# Substitutions in a minibinder against a CheX-like domain

The target was a chemotaxis phosphatase CheX-like domain-containing protein from unclassified Syntrophobacteraceae.

Target sequence: MFFTPVEFIGELQQQPLCGCRSVIVLKNEKIYQAAFYFVDAHARMITANFLGKMEDEVSSDEVMDTLKEVANMIGGSFIYHGEMEDYKLGIPAFAWLDDQAQPNLQDGLPFFLDGDLFGLAVLTQG

Starting binder sequence: LPPLSEEERALERALIQAAILLMLRFAELEGDITEEEFRRFVAGAGISPDEEAEAVEEFRRRRQ

Modelled complex:
Amino acid sequence: MFFTPVEFIGELQQQPLCGCRSVIVLKNEKIYQAAFYFVDAHARMITANFLGKMEDEVSSDEVMDTLKEVANMIGGSFIYHGEMEDYKLGIPAFAWLDDQAQPNLQDGLPFFLDGDLFGLAVLTQG
Amino acid sequence: LPPLSEEERALERALIQAAILLMLRFAELEGDITEEEFRRFVAGAGISPDEEAEAVEEFRRRRQ
Repeated sequence: MFFTPVEFIGELQQQPLCGCRSVIVLKNEKIYQAAFYFVDAHARMITANFLGKMEDEVSSDEVMDTLKEVANMIGGSFIYHGEMEDYKLGIPAFAWLDDQAQPNLQDGLPFFLDGDLFGLAVLTQG
Repeated sequence: LPPLSEEERALERALIQAAILLMLRFAELEGDITEEEFRRFVAGAGISPDEEAEAVEEFRRRRQ
């Protein structure tokens, strides 16, 4: 049960601070980049759950690998359900972010984990 | 098959939401995705009817 309902198509009232980003390319004749900017609060928890370990046992490399897989899963779902057989999914790239590398808030589409902001999805043509 | 844990269901839901958001943006960029095609995408994603309606309304809004 959530304390506040989460709209499926939501808006952010203020800029979140995102600690990391995974980017995956979708390409055929056109190239798209799907970037997922993650709020740090959930990254270690999700990684711990994937690996069956405690959060304090999770390394930065394990977080990186997990969030690359998250990007792969979202991109794969997008291609599969979109029936976009001609598109190929690239290998995810990952970066730890500082305050200067934050997404443009107008371009970011928020997605939520248990009512808390998990991250922002950005799709660009490139 | 064993049922998903609460944490696994929450993650699955977040990933589905992200994929639908990508499709909304993709449709905006491409311009040739029909409402029927978009509806098939969201119907296959296994979200609630209220969530489907919300997504379709947003698709229409972006089309003007």

All structures and binding outcomes here came from prediction, not measurement.

## Design 1: R40Y/R62W

R40Y/R62W was predicted to be severely damaging relative to the starting design. In helix 2, R40 had no persistent target contact, and tyrosine only grazed target E83. In helix 3, tryptophan turned a marginal contact with target L109 into packing. These contacts did not explain the decline.

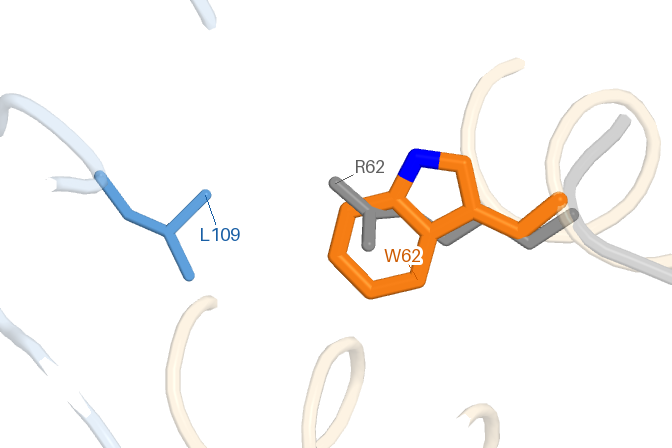
R62W near target L109, with the old side chain gray, the new one orange and target residues blue. Dashes in these pictures mark polar contacts in a single prediction; the text goes by what most predictions agree on, which may be fewer bonds.

## Design 2: A19G/L22R

A19G/L22R scored far below the running best and could not be placed reliably on the target. In helix 1, A19 had rested against target S77 and F78, and L22 against A34, F36, F78 and L123. Arginine probably suited that nonpolar patch poorly, and glycine may have destabilized the helix.

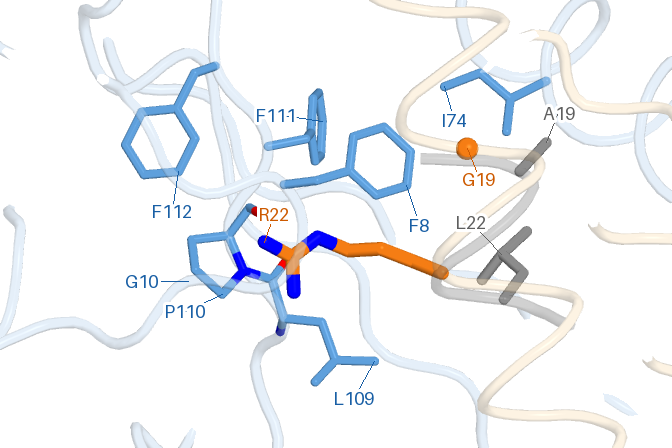
A19G/L22R overlaid on the earlier pose, with target F8, I74 and L109–F112.

## Design 3: M23F/I47L

Predicted binding was weaker with M23F/I47L. Position 23 in helix 1 still met target F78, and loop position 47 still met target F8. Both side chains stayed hydrophobic and kept their partners, leaving the cause unclear.

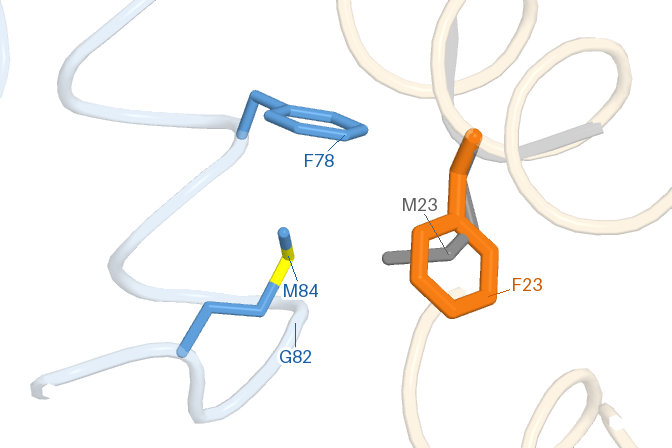
M23F with target F78, G82 and M84.

## Design 4: M23L/L29D

M23L/L29D was predicted to be very harmful, and no dependable binding mode emerged. M23 had contacted target F78, while L29, late in helix 1, had covered target Y32 and L123. A carboxylate against those side chains was the likelier problem, although neither substitution was tested alone.

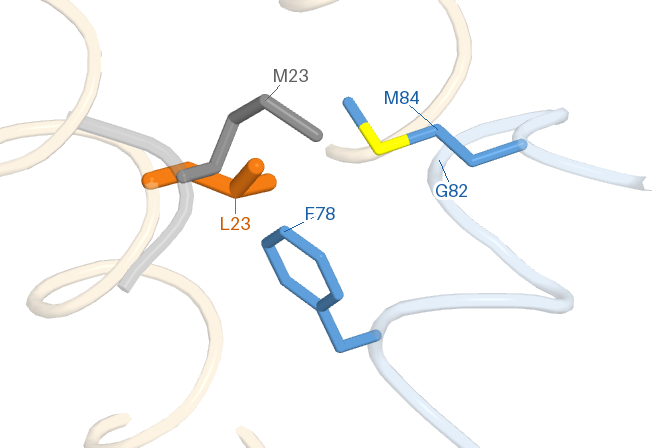
M23L with target F78, G82 and M84.

## Design 5: L11V/E54H

L11V/E54H scored well below the running best. In helix 1, valine kept target I46 and F118 but exchanged F50 for M45. In helix 3, E54 had hydrogen-bonded to the backbone of target F8 and I9, whereas histidine merely brushed I9. Losing those bonds may have outweighed relief from the like charge of target E7.

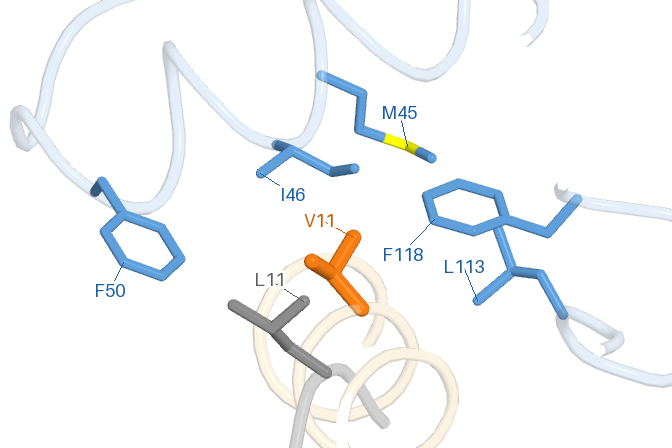
L11V with target M45, I46, F50, L113 and F118.

## Design 6: E7R/A19E

E7R/A19E was predicted to be advantageous and became the running best. Early in helix 1, E7 had grazed target N49, and arginine found no lasting partner. Glutamate at 19 preserved alanine's packing against target S77 and F78 and added hydrogen bonds to S77 and H81. Reaching these polar groups plausibly drove the gain, though E7R may have contributed.

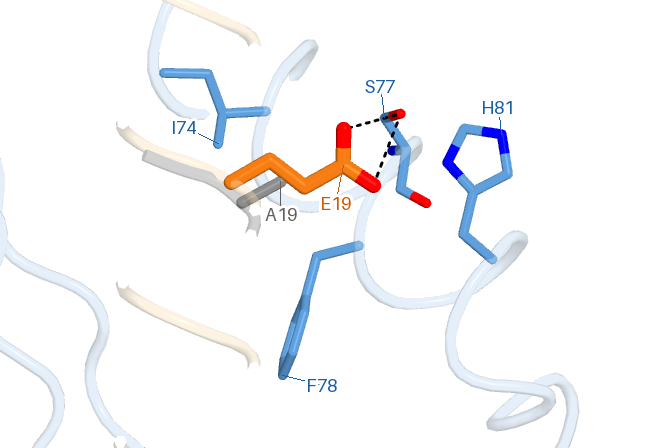
A19E with target I74, S77, F78 and H81.

## Design 7: M23Y/R61E

M23Y/R61E was predicted to be tolerated, scoring about level with the running best, which was retained. M23 now lay against target F78 and H81, and tyrosine kept only F78. Position 61 in helix 3 had no persistent contact with either charge. Position 23 could apparently accommodate an aromatic ring.

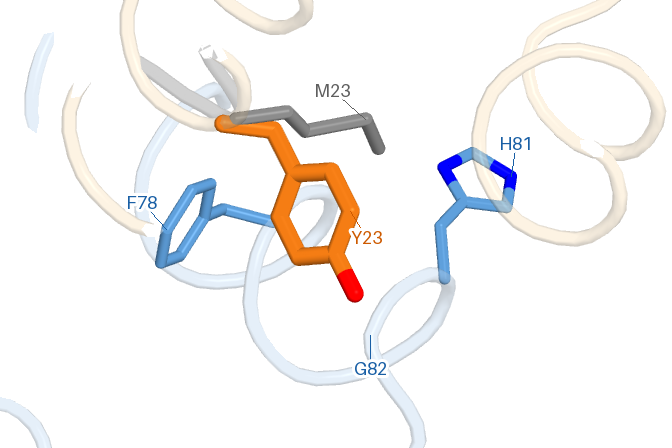
M23Y with target F78, H81 and G82.

## Design 8: A14M/E19N

With A14M/E19N, predicted binding weakened. In helix 1, A14 had sat against target L113 and F118. Methionine reached I46, F111 and F118, while binder L11 and A18 lost contacts, suggesting crowding. The shorter, neutral N19 hydrogen-bonded to target S77 and the F78 backbone but no longer to H81. Either change could have been responsible.

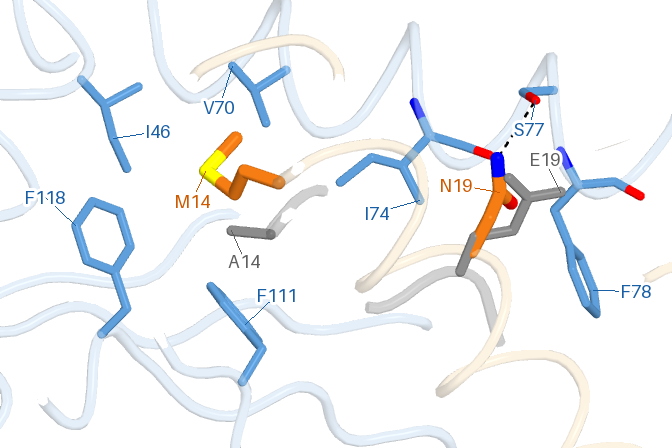
A14M/E19N with target I46, I74, S77, F78, F111 and F118.

## Design 9: A14V/R25K

A14V/R25K scored below the running best. Valine added target F111 to alanine's partners, and lysine at 25 in helix 1 added target L109 while keeping L123. However, binder L11 lost target F50 and binder I47 lost target F8. A branched side chain at 14 may have disturbed how the helix settled.

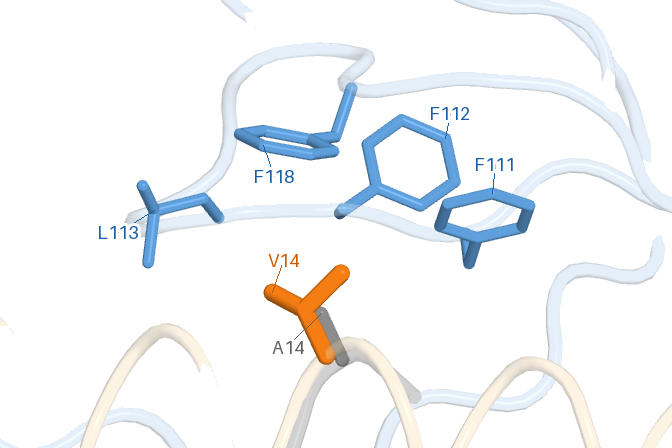
A14V with target F111, F112, L113 and F118.

## Design 10: L22V/I47N

Predicted binding was much weaker with L22V/I47N. Valine kept target F36, F78 and L123 but fell short of A34, and asparagine gave up the loop's contact with target F8. Each substitution removed nonpolar surface from a hydrophobic contact, a likely reason for the drop.

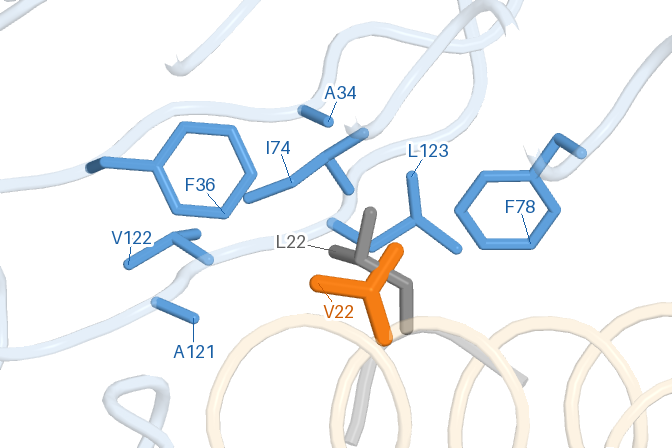
L22V with target A34, F36, I74, F78 and L123.

## Design 11: Q17N/E30W

Q17N/E30W was predicted to be highly damaging. Shortening Q17 in helix 1 kept target F8 but lost F111 and a hydrogen bond to the F112 backbone. E30 had formed a salt bridge with target K30 and a hydrogen bond with Y32. Tryptophan instead lay against target Y32 and L123–Q125, hydrogen-bonding to Q125. This broader contact apparently did not make up for the lost polar interactions.

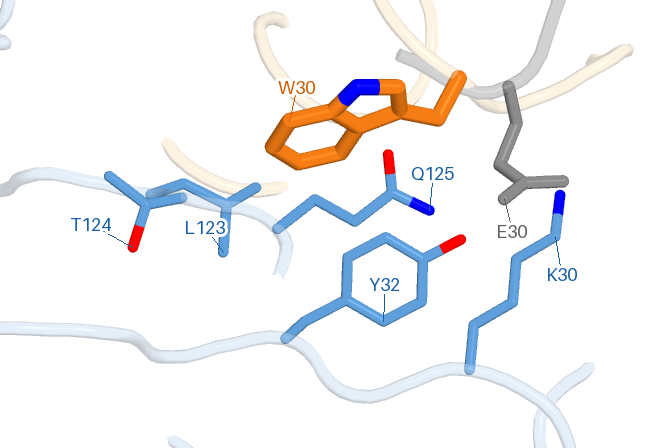
E30W with target K30, Y32, L123, T124 and Q125.

## Design 12: M23T/L24Y

M23T/L24Y was predicted to be harmful. Threonine lost target H81 and scarcely reached F78. Next door in helix 1, L24 had grazed target I9, whereas tyrosine pressed against F8. Three other helix 1 residues gained target P5 while binder L11 and L15 lost contacts, suggesting that the helix had shifted.

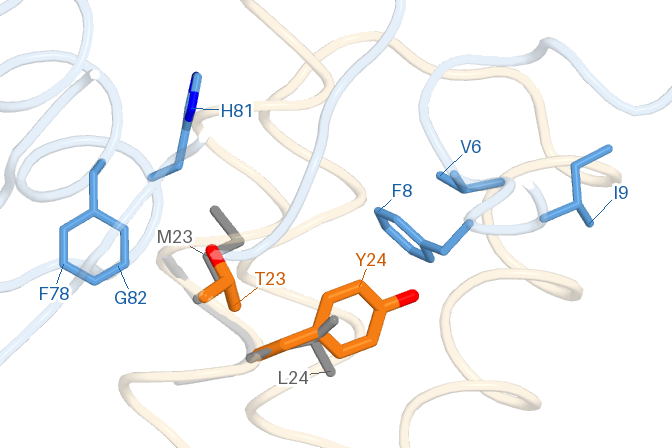
M23T/L24Y with target F8, I9, F78 and H81.

## Design 13: A14Y/Q17G

A14Y/Q17G scored below the running best. Tyrosine reached target F38, I46, F111 and F118, but binder L11 and A18 lost contacts, as with methionine at 14. Glycine gave up the hydrogen bond to the target F112 backbone and most of glutamine's packing. Crowding, the missing glutamine or both could have accounted for the result.

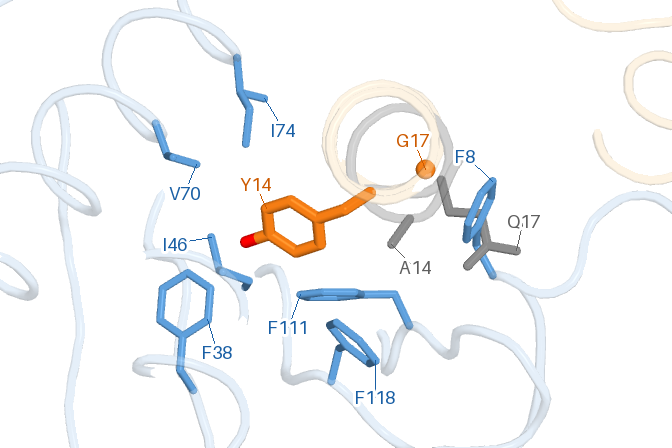
A14Y/Q17G with target F8, F38, I46, F111 and F118.

## Design 14: L11I/L15F

L11I/L15F was predicted to be helpful and was carried forward with E7R/A19E as the running best. Isoleucine kept target F118 and traded I46 and F50 for N49. One helical turn away, L15 had contacted only target I74, whereas phenylalanine spanned I46, V70 and I74. The ring probably filled this hydrophobic patch better, although the pair may have acted together.

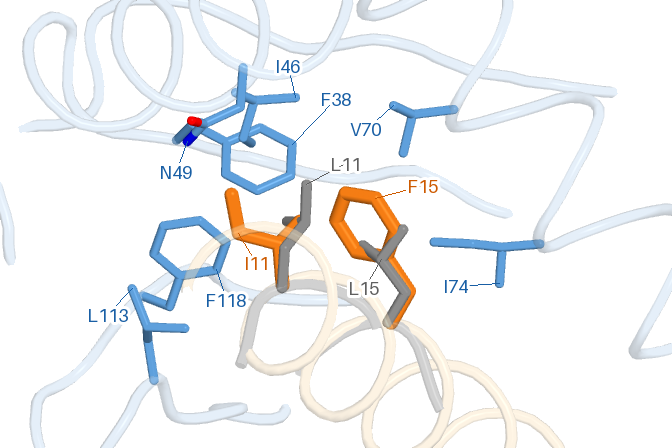
L11I/L15F with target I46, N49, V70, I74 and F118.

## Design 15: E52F/A55S

Predicted binding was weaker for E52F/A55S, both in helix 3. Position 52 had no persistent target contact before or after, and serine lost alanine's faint contact with target I9. Binder Q17 and I20 also lost target F8, so any effect may have been indirect.

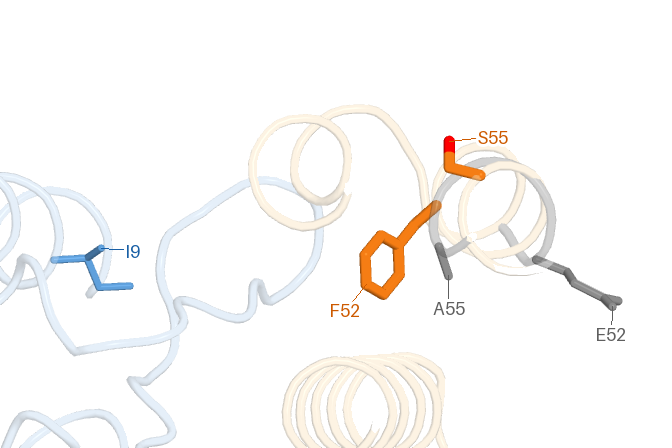
E52F/A55S with target I9.

## Design 16: F41L/I47M

F41L/I47M scored far below the running best. In helix 2, F41 had lain against target H81 and G82, and leucine retained only G82. Methionine preserved the loop's contact with target F8. Losing the ring beside H81 may have mattered, but every design that replaced I47 had also declined.

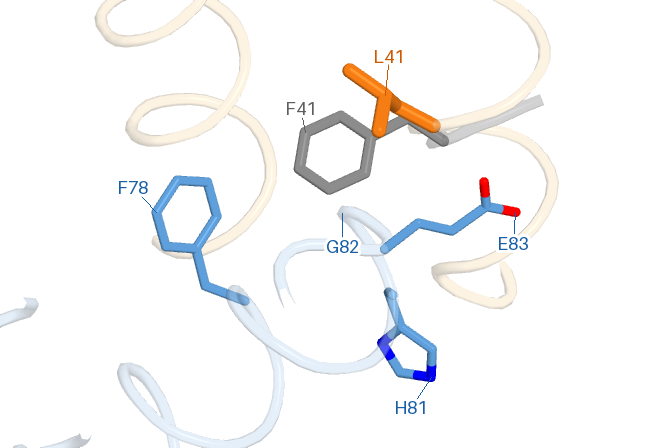
F41L with target F78, H81, G82 and E83.

## Design 17: I11A/I20R

I11A/I20R was predicted to be severely harmful and left the binder's placement uncertain. I11 had contacted target N49 and F118, and I20, midway along helix 1, had contacted target F8. Shrinking one hydrophobic side chain and charging the other probably undermined both sites.

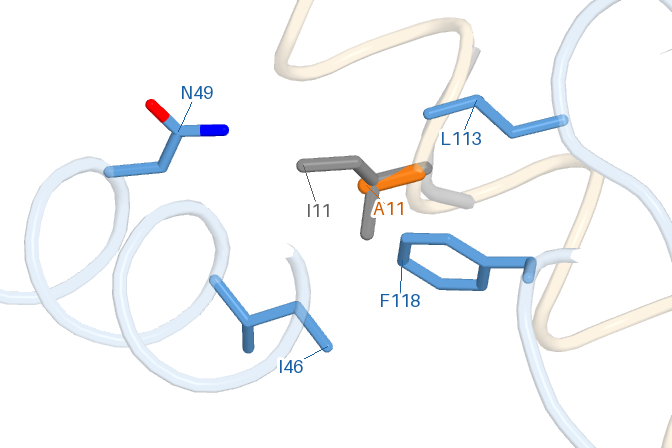
I11A with target I46, N49, L113 and F118.

## Design 18: S48A/V56L

S48A/V56L was predicted to be harmless, scoring about the same as the running best without replacing it. Neither loop position 48 nor helix 3 position 56 held a target contact before or after, consistent with the neutral outcome.

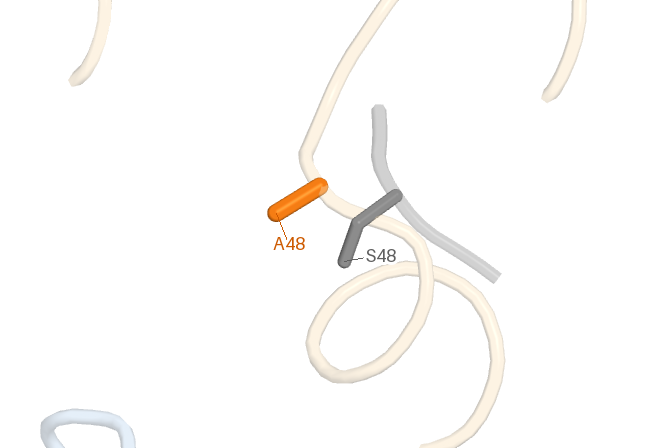
S48A, with no target residue close enough to be drawn.

## What the predictions favored

The best overall was design 14, carrying E7R/L11I/L15F/A19E. It scored above the starting design and had a confidently predicted interface.

Final binder sequence: LPPLSERERAIERAFIQAEILLMLRFAELEGDITEEEFRRFVAGAGISPDEEAEAVEEFRRRRQ

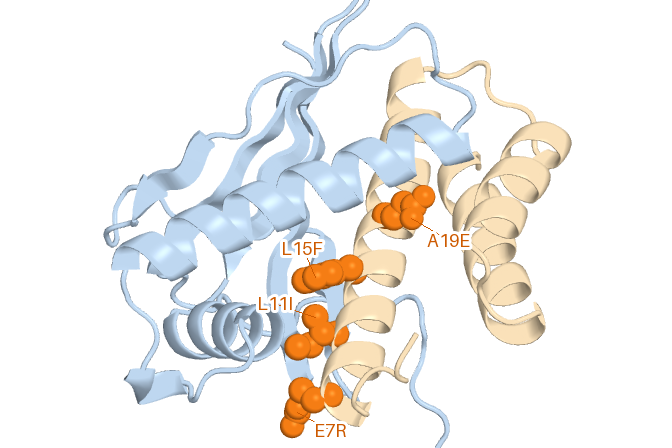
The final complex, with the target pale blue, the binder pale orange and side chains differing from the start as orange spheres.

Because substitutions came in pairs, preferences at single positions remained inferences. The predictions favored a hydrophobic face on binder helix 1: isoleucine at 11 against target F118, phenylalanine at 15 across I46, V70 and I74, and leucine at 22 against A34, F36, F78 and L123. A small alanine suited position 14. Binder I20 and I47 covered target F8, L29 covered Y32 and L123, and F41 met H81 and G82.

Around this core, the predictions favored polar side chains long enough to reach specific partners: binder Q17 to the target F112 backbone, E19 to S77 and H81, E30 to K30 and Y32, and E54 to the F8 and I9 backbone. They disfavored charge at binder positions 20, 22 and 29, smaller side chains at 11, 22 and 41, added bulk at 14, and trading established hydrogen bonds for extra packing.